Mutations in a nanobody designed against an archaeal RNA polymerase subunit

The target is subunit H of DNA-directed RNA polymerase from Archaea, a small component of the enzyme that transcribes DNA. The site combines a helix and its following loop with a neighbouring stretch of β-strand. The binder is a nanobody (VHH) of 113 residues. All structures and outcomes are computed rather than measured, and every statement about binding rests on a predicted score for the interface.

Target sequence: MSKQPEHNLVPKHEVLSEEESKKFFESTGLSPDQLPKINSNDAAIKAQKAEAGRVVKITRKSDVDGKSELVYYRVVPE

Starting nanobody sequence: QVQLQESGGGLVQAGGSLRLSCAASGNKLALLHMGWYRQAPGKEREFVAAIDALGSTDYADSVKGRFTISRDNAKNTVYLQMNSLKPEDTAVYYCASVPYGYWGQGTQVTVSS

Co-folded model of the target and the binder:
Amino acid sequence: MSKQPEHNLVPKHEVLSEEESKKFFESTGLSPDQLPKINSNDAAIKAQKAEAGRVVKITRKSDVDGKSELVYYRVVPE
Amino acid sequence: QVQLQESGGGLVQAGGSLRLSCAASGNKLALLHMGWYRQAPGKEREFVAAIDALGSTDYADSVKGRFTISRDNAKNTVYLQMNSLKPEDTAVYYCASVPYGYWGQGTQVTVSS
Repeated sequence: MSKQPEHNLVPKHEVLSEEESKKFFESTGLSPDQLPKINSNDAAIKAQKAEAGRVVKITRKSDVDGKSELVYYRVVPE
Repeated sequence: QVQLQESGGGLVQAGGSLRLSCAASGNKLALLHMGWYRQAPGKEREFVAAIDALGSTDYADSVKGRFTISRDNAKNTVYLQMNSLKPEDTAVYYCASVPYGYWGQGTQVTVSS
């Protein structure tokens, strides 16, 4: 049977800058302990060498319609 | 324990406007990505609009230019302004935070000709 498409199936992981991460917490009113965690060694972000405290924006296609984008946030723990 | 509560639905004439509200209580994670979905009788649930924590928005093609999603972080509330309503917009409208698995109970919008 044919291969399934691989593009757009892997969630995009963007490590926010230190400044952007600070602004994220300030604008949302959240603290780092309130976010789910992602280890800096996670395969999705390992190459970006993220420091503790960085917010990671994760974007994937919606299961509901397969077209719209869903955004999820995690933080690199201390 | 996140609860999403929609309000603002009702009966409106074609060409009219409604504003839906979705108030979130409990865990603030739901507010990081909020969306509106709708389901008409006999049809699959479909995406309407979404807004993320940084204010970025997305819309279904069928509502672009007529509907506007917005948020008020001080009130933990997301809004859907629906203008130029058409009978085909008739549906139960759900607010949801799909990345985090939370759905509201729905509010009926009925657009009469």

Residues are numbered sequentially along each chain, without an antibody numbering scheme. Mutations are always in the binder, and each variant is built on and compared with the best design so far, initially the starting nanobody.

The first variant is H33R + S56T. Binder His33, in CDR1, rests on target Leu70 and Val71 and hydrogen-bonds to the Val71 backbone, while Ser56, in CDR2, has no lasting contact. The pair is predicted to destabilize the complex. No reliable binding geometry emerges; one possibility is that long, flexible arginine fits the strand less well than a compact ring.

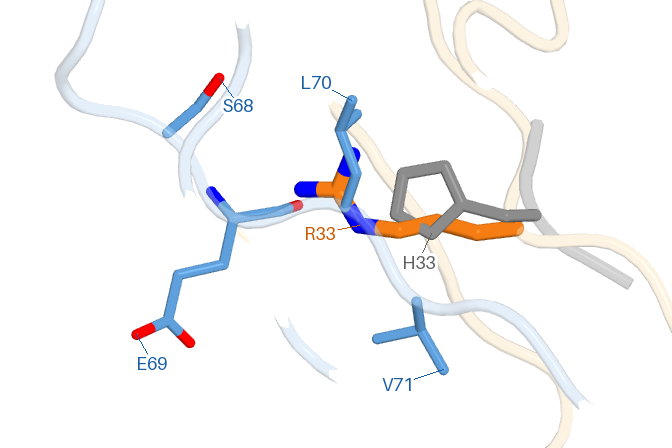
H33R, with the variant laid onto the earlier pose, near target Glu69, Leu70 and Val71 (old side chain gray, new one orange, target residues blue). The close-ups each come from a single predicted structure, whose polar contacts are dashed; a bond that most other predictions lack is treated as absent in the text.

A53S + D58V alters CDR2, where Ala53 sits against target Phe24 and Tyr73 and Asp58 grazes target Ser68 and Glu69. This variant is inferior by the score. Its placement is uncertain, though a hydroxyl may be a poor match for the aromatic surface that the alanine methyl covers.

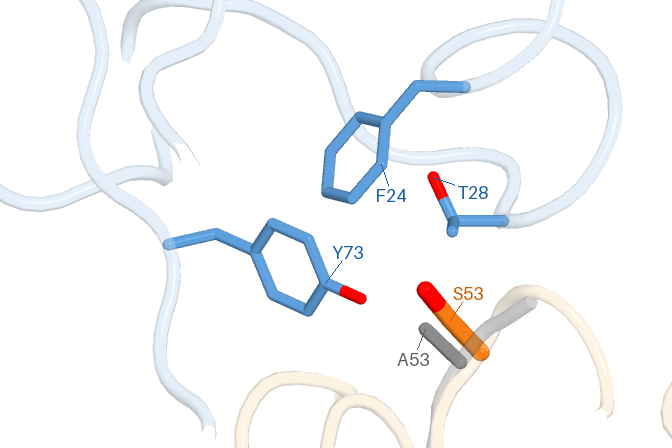
A53S beside target Phe24, Thr28 and Tyr73.

L54M + D58N replaces Leu54, a CDR2 residue just reaching target Phe24 and Tyr73, and removes the charge of Asp58. Predicted stability is essentially unchanged, and the starting design is retained. Met54 lies against Phe24, while Asn58 has no persistent partner. Methionine plausibly serves as a similarly sized nonpolar substitute for leucine.

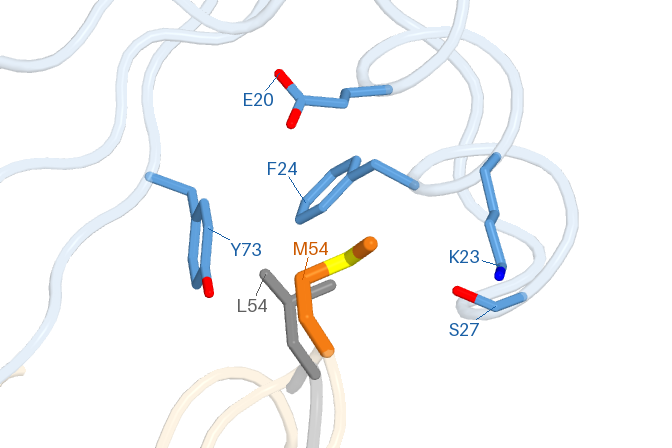
L54M near target Lys23, Phe24 and Tyr73.

In K28R + L29P, both mutations fall in CDR1. Binder Lys28 leans on target Leu30, and Leu29 brushes target Gln34 and Leu35. The score ranks the variant as inferior. It cannot be placed with confidence, so contacts offer no explanation, although proline could distort the loop by restricting its backbone.

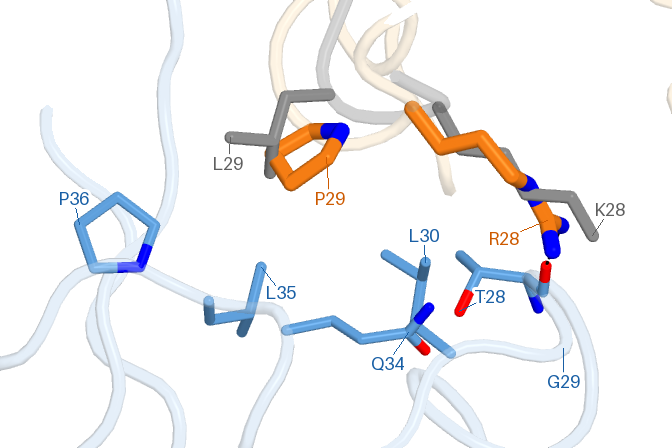
K28R and L29P near target Leu30, Gln34 and Leu35.

V98I + P99T changes CDR3, where Val98 contacts target Leu70 and Pro99 covers target Leu70 and Tyr72. The variant is predicted to stabilize the complex greatly and becomes the best design so far. Ile98 only skims Glu69 and Leu70, but Thr99 keeps the Tyr72 contact and adds a hydrogen bond to the Val71 backbone. Unlike proline, threonine has a backbone NH and a hydroxyl, both suited to the exposed edge of a strand. That bond is a likely contributor, though neither mutation is tested alone.

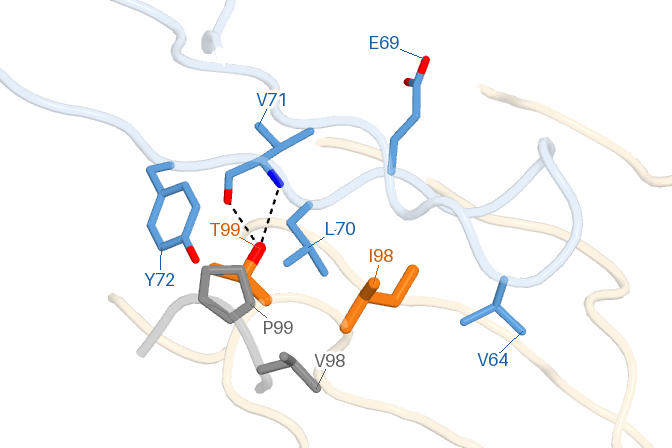
P99T and V98I against target Leu70, Val71 and Tyr72.

On this background comes L54A + Y59L, in CDR2. Leu54 now rests on target Phe24, and Tyr59 lightly touches target Lys67. A large destabilization is predicted. Ala54 leaves Phe24 and merely grazes Tyr73, and Leu59 makes no regular contact. Lost nonpolar coverage of the helix may be responsible, as may the removal of the tyrosine ring.

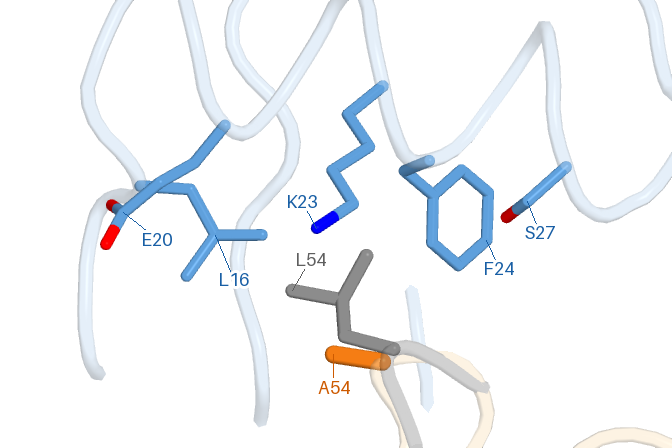
L54A facing target Glu20, Lys23 and Phe24.

L29I + D58N involves binder Leu29, now against target Leu30 and Pro36, and Asp58, which is in marginal contact with target Lys67. By the score the variant is about level, and it is not carried forward. Ile29 meets Leu30 and Leu35, and Asn58 still brushes Lys67. Trading one nonpolar contact for another may make little net difference.

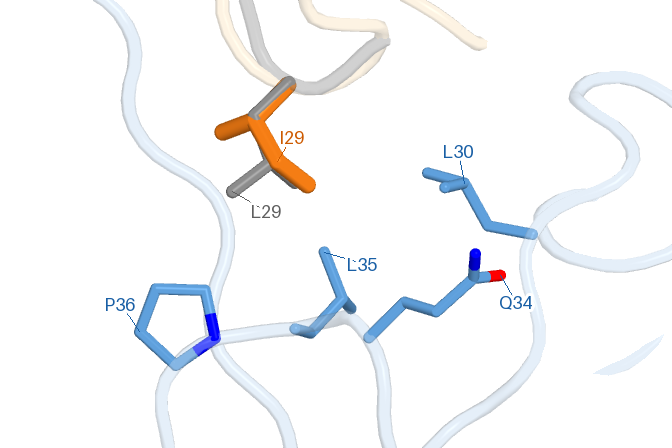
L29I among target Leu30, Leu35 and Pro36.

The next variant is H33R + A53V. Binder His33 contacts target Val71 and bonds to its backbone; Ala53 sits against target Phe24 and Tyr73, with a hydrogen bond from its own backbone to Tyr73. The result is far inferior by the score. Arg33 stays on Val71 but bonds instead to the Glu69 backbone and forms a salt bridge with that residue. Val53 touches Phe24 and Thr28 and loses Tyr73, which now bonds to binder Asp52. Binder Leu32 leaves target Leu30, and binder Asn73 loses its bond to the target Ser27 backbone. The larger side chains seem to shift the fit at a cost that the salt bridge does not repay.

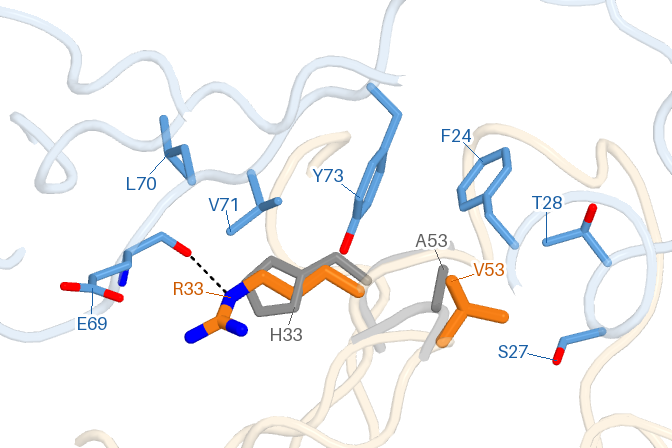
A53V and H33R near target Phe24, Thr28, Glu69, Val71 and Tyr73.

H33R + S56T is then applied with Ile98 and Thr99 in place. His33 is bonded to the target Val71 backbone, and Ser56 remains clear of the target. The mutations are predicted to destabilize the complex. Arg33 touches Val71 and bonds to the Glu69 backbone, Thr56 finds no partner, and binder Ala53 loses both its packing and its bond with target Tyr73. Since Ala53 itself is unchanged, arginine may be displacing CDR2 indirectly.

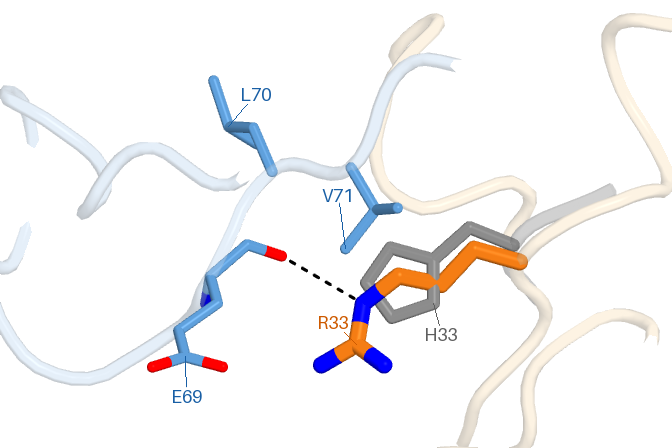
H33R along target Glu69, Leu70 and Val71.

L29I + M34L modifies CDR1, where Leu29 contacts target Leu30 and Pro36 and Met34 has no consistent contact. This variant is superior by the score and becomes the best design so far. Ile29 lies against Leu30 and Leu35, while Leu34 stays off the target. Binder Asp52 gains contact with target Lys57 and Ile98 settles onto target Leu70, although His33 gives up its bond to Val71. Because L29I was neutral alongside D58N, Leu34 may help by adjusting the loops from within, but its contribution is not isolated.

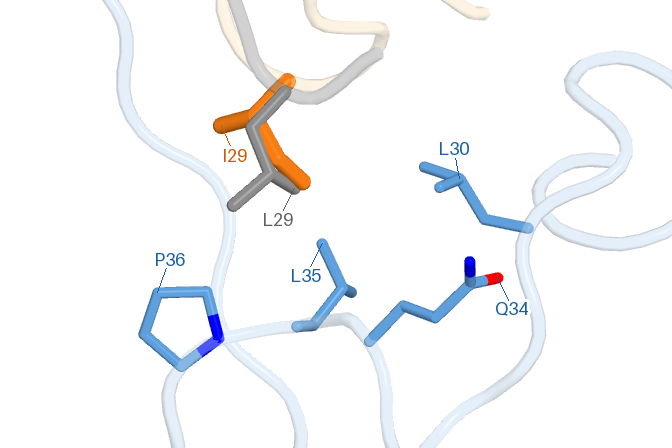
L29I next to target Leu30, Gln34 and Leu35.

L54V + D58E is made on this design, in which Leu54 spans target Glu20, Lys23 and Phe24, and Asp58 lies near the like charge of target Glu69. The complex is predicted to be destabilized. Val54 keeps Lys23 and Phe24 but no longer reaches Glu20, and Glu58 presses against Glu69. Both reduced helix coverage and closer negative charges could contribute.

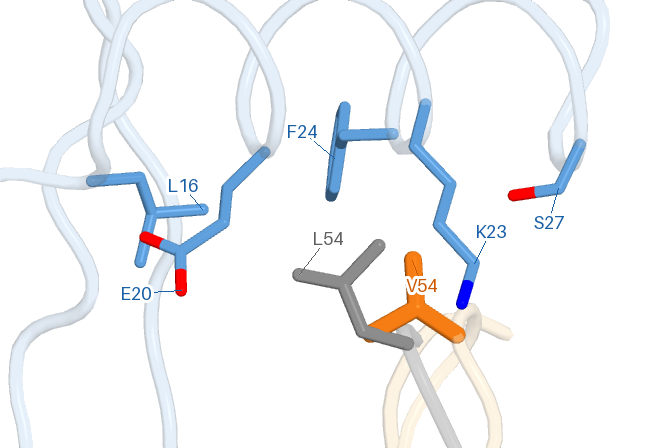
L54V opposite target Glu20, Lys23 and Phe24.

K28Y + T99M replaces binder Lys28, which leans on target Leu30, and Thr99, which bonds to the target Val71 backbone and contacts Tyr72. The score marks it as strongly inferior. No dependable pose is obtained. Methionine is longer than threonine and lacks its hydroxyl, which may matter at the strand edge, but the tyrosine could also be at fault.

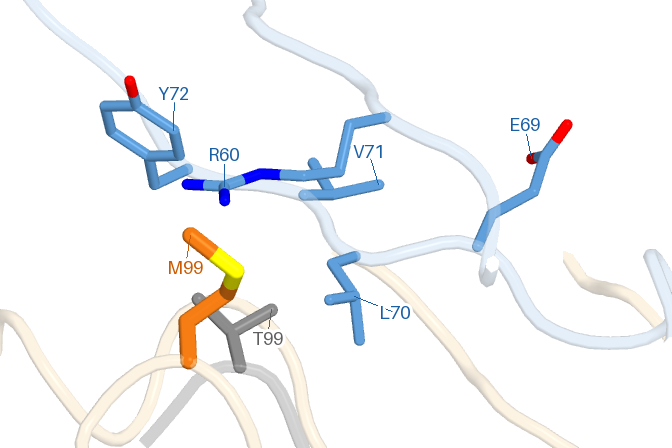
T99M near target Leu70, Val71 and Tyr72.

I29V + L54V shortens Ile29, on target Leu30 and Leu35, and Leu54, on target Glu20, Lys23 and Phe24. The prediction is a destabilized complex. Val29 only grazes Gln34 and Leu35, and Val54 retains just Phe24. Binder Ala53 exchanges target Tyr73 for a bond to Ser27, and Asp52 leaves target Lys57, although Thr99 gains packing on Val71. The valines appear too short to fill their sites.

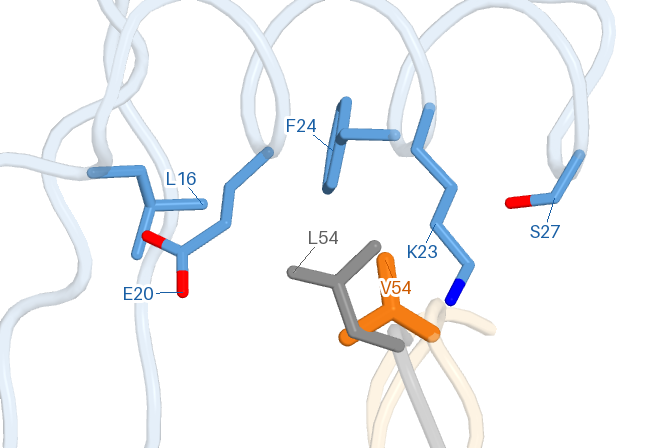
L54V by target Glu20, Lys23, Phe24 and Ser27.

In I29N + A53V, the residues replaced are Ile29, against target Leu30 and Leu35, and Ala53, against target Phe24 and Tyr73. The pair is predicted to destabilize the complex severely. Asn29 trades its leucine contacts for a bond to the target Gln34 backbone, and Val53 again meets Thr28 in place of Tyr73. Binder Asp52 moves from target Lys57 to bond with Tyr73, and binder Tyr37 bonds to target Ser68. The new polar contacts apparently cannot replace close nonpolar packing.

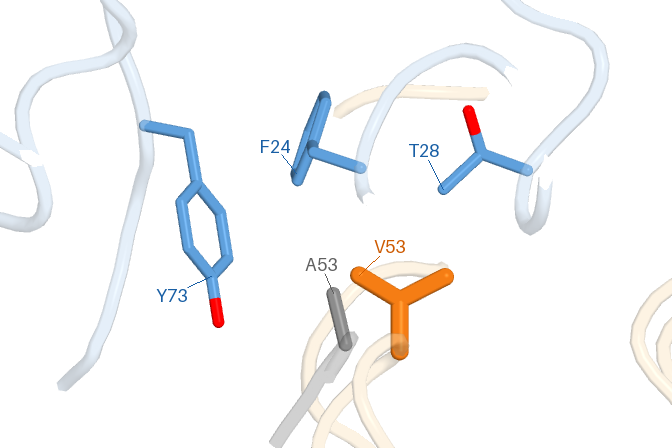
A53V among target Phe24, Thr28 and Tyr73.

I29Y + L54W puts aromatic rings in place of Ile29, which contacts the target's Leu30 and Leu35, and Leu54, which contacts its helix. The variant is much inferior by the score. It has no well-defined position on the target, perhaps because one or both rings are too bulky.

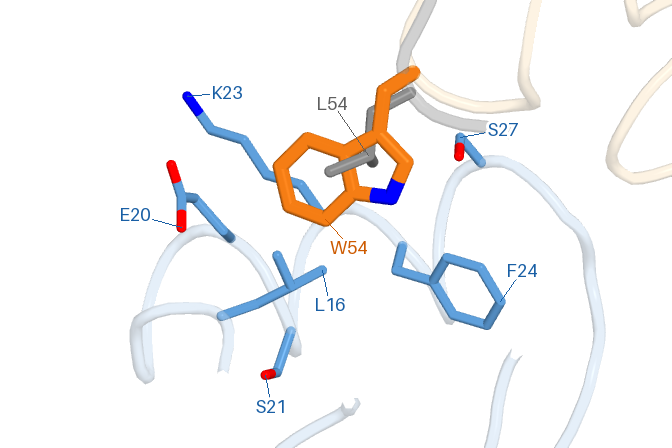
L54W near target Leu16, Glu20, Lys23 and Phe24.

I29F + L54F substitutes phenylalanine at the same leucine-facing and helix-facing positions. Strong destabilization is predicted. The pose is again unresolved. As these rings carry no polar groups, size or shape is a likelier problem than polarity.

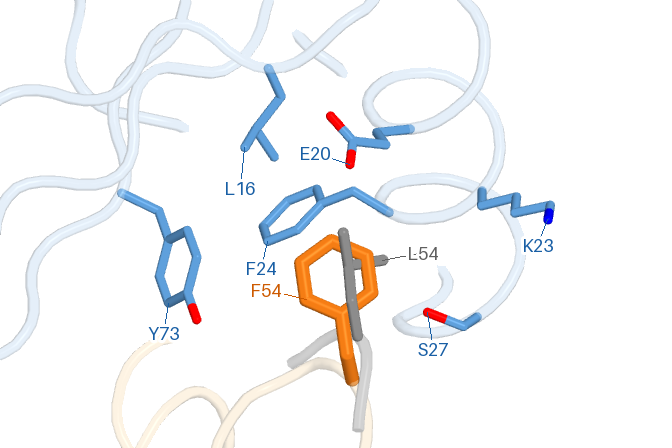
L54F near target Glu20, Lys23, Phe24 and Tyr73.

L32W + Y59G changes Leu32 of CDR1, nestled among target Phe24, Thr28, Leu30 and Tyr73, and Tyr59, at the fringe of target Lys67. By the score the variant is far inferior. No trustworthy complex is modelled. Tryptophan may overfill the hollow occupied by leucine, and glycine may loosen the binder's own structure.

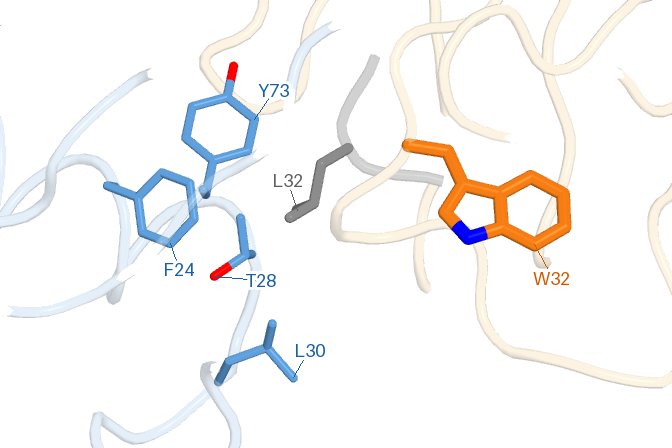
L32W amid target Phe24, Thr28, Leu30 and Tyr73.

K28R + D52E preserves both charges. Binder Lys28 contacts target Leu30, and Asp52, in CDR2, forms a salt bridge with target Lys57. The mutations are predicted to destabilize the complex greatly. Arg28 leaves Leu30 to bond with the target Thr28 backbone, and Glu52 abandons Lys57 for Val71 and a bond to Tyr73. Binder Ala53 loses its own Tyr73 bond and Leu54 loses target Lys23, while Ile29 and His33 pick up contacts. Side-chain length and shape therefore seem to matter as well as charge.

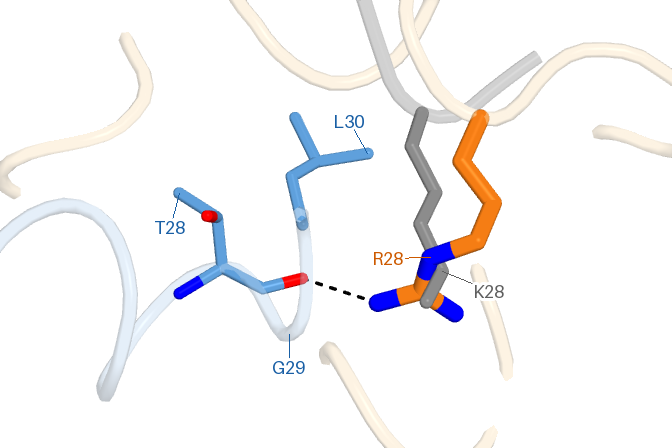
K28R beside target Thr28, Gly29 and Leu30.

I29E + D58N adds a charge at Ile29, which lies on target Leu30 and Leu35, and removes one at Asp58, near target Glu69. The variant proves far inferior by the score. Glu29 contacts Pro36 instead of the leucines, and Asn58 just touches Lys67. Binder Asp52 and Ile98 lose target Lys57 and Leu70, respectively, although His33 regains its Val71 bond. D58N appeared in two neutral variants, so a carboxylate facing the nonpolar patch is the more probable cause.

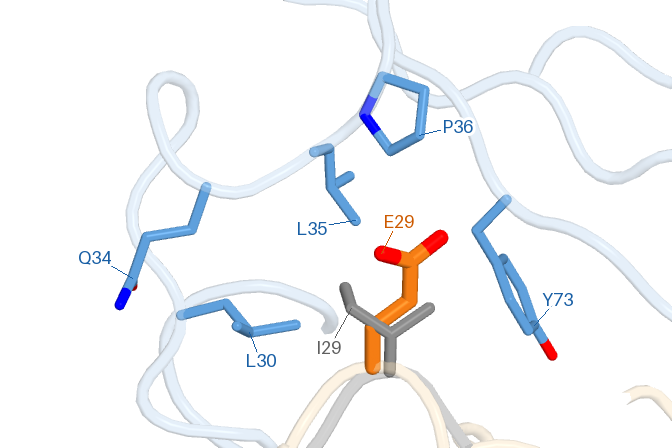
I29E near target Leu30, Leu35 and Pro36.

The best design overall carries L29I + M34L + V98I + P99T. It is far superior to the starting nanobody by the score, and its interface is predicted with confidence.

Final nanobody sequence: QVQLQESGGGLVQAGGSLRLSCAASGNKIALLHLGWYRQAPGKEREFVAAIDALGSTDYADSVKGRFTISRDNAKNTVYLQMNSLKPEDTAVYYCASITYGYWGQGTQVTVSS

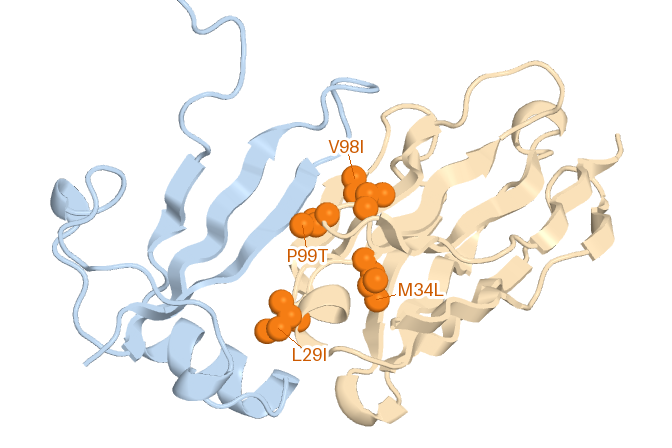
The whole final complex, with the target pale blue, the binder pale orange and the side chains that differ from the start as orange spheres.

Against this target, the predictions favor closely sized nonpolar side chains over the patch formed by Phe24, Leu30, Leu35 and Tyr73. In the binder, that means isoleucine or leucine at position 29, leucine at 32, a small alanine at 53, and leucine at 54, where methionine also appears tolerated. Along the target strand, they favor Thr99 bonding to the Val71 backbone, Ile98 on Leu70 and His33 on Val71. Binder Lys28 on target Leu30 and a short Asp52 paired with target Lys57 complete the preferred arrangement, with Leu34 retained away from the interface.

The predictions disfavor variants with aromatic rings at binder positions 29, 32 or 54, shortened side chains at 29 or 54, polar or charged groups at 29, serine or valine at 53, arginine at 28 or 33, methionine at 99, or glutamate at 52 or 58. Because mutations are made in pairs, these preferences are inferences, firmest where they recur with different partners. Across the series, new hydrogen bonds and salt bridges are not predicted to help when they come at the expense of existing packing.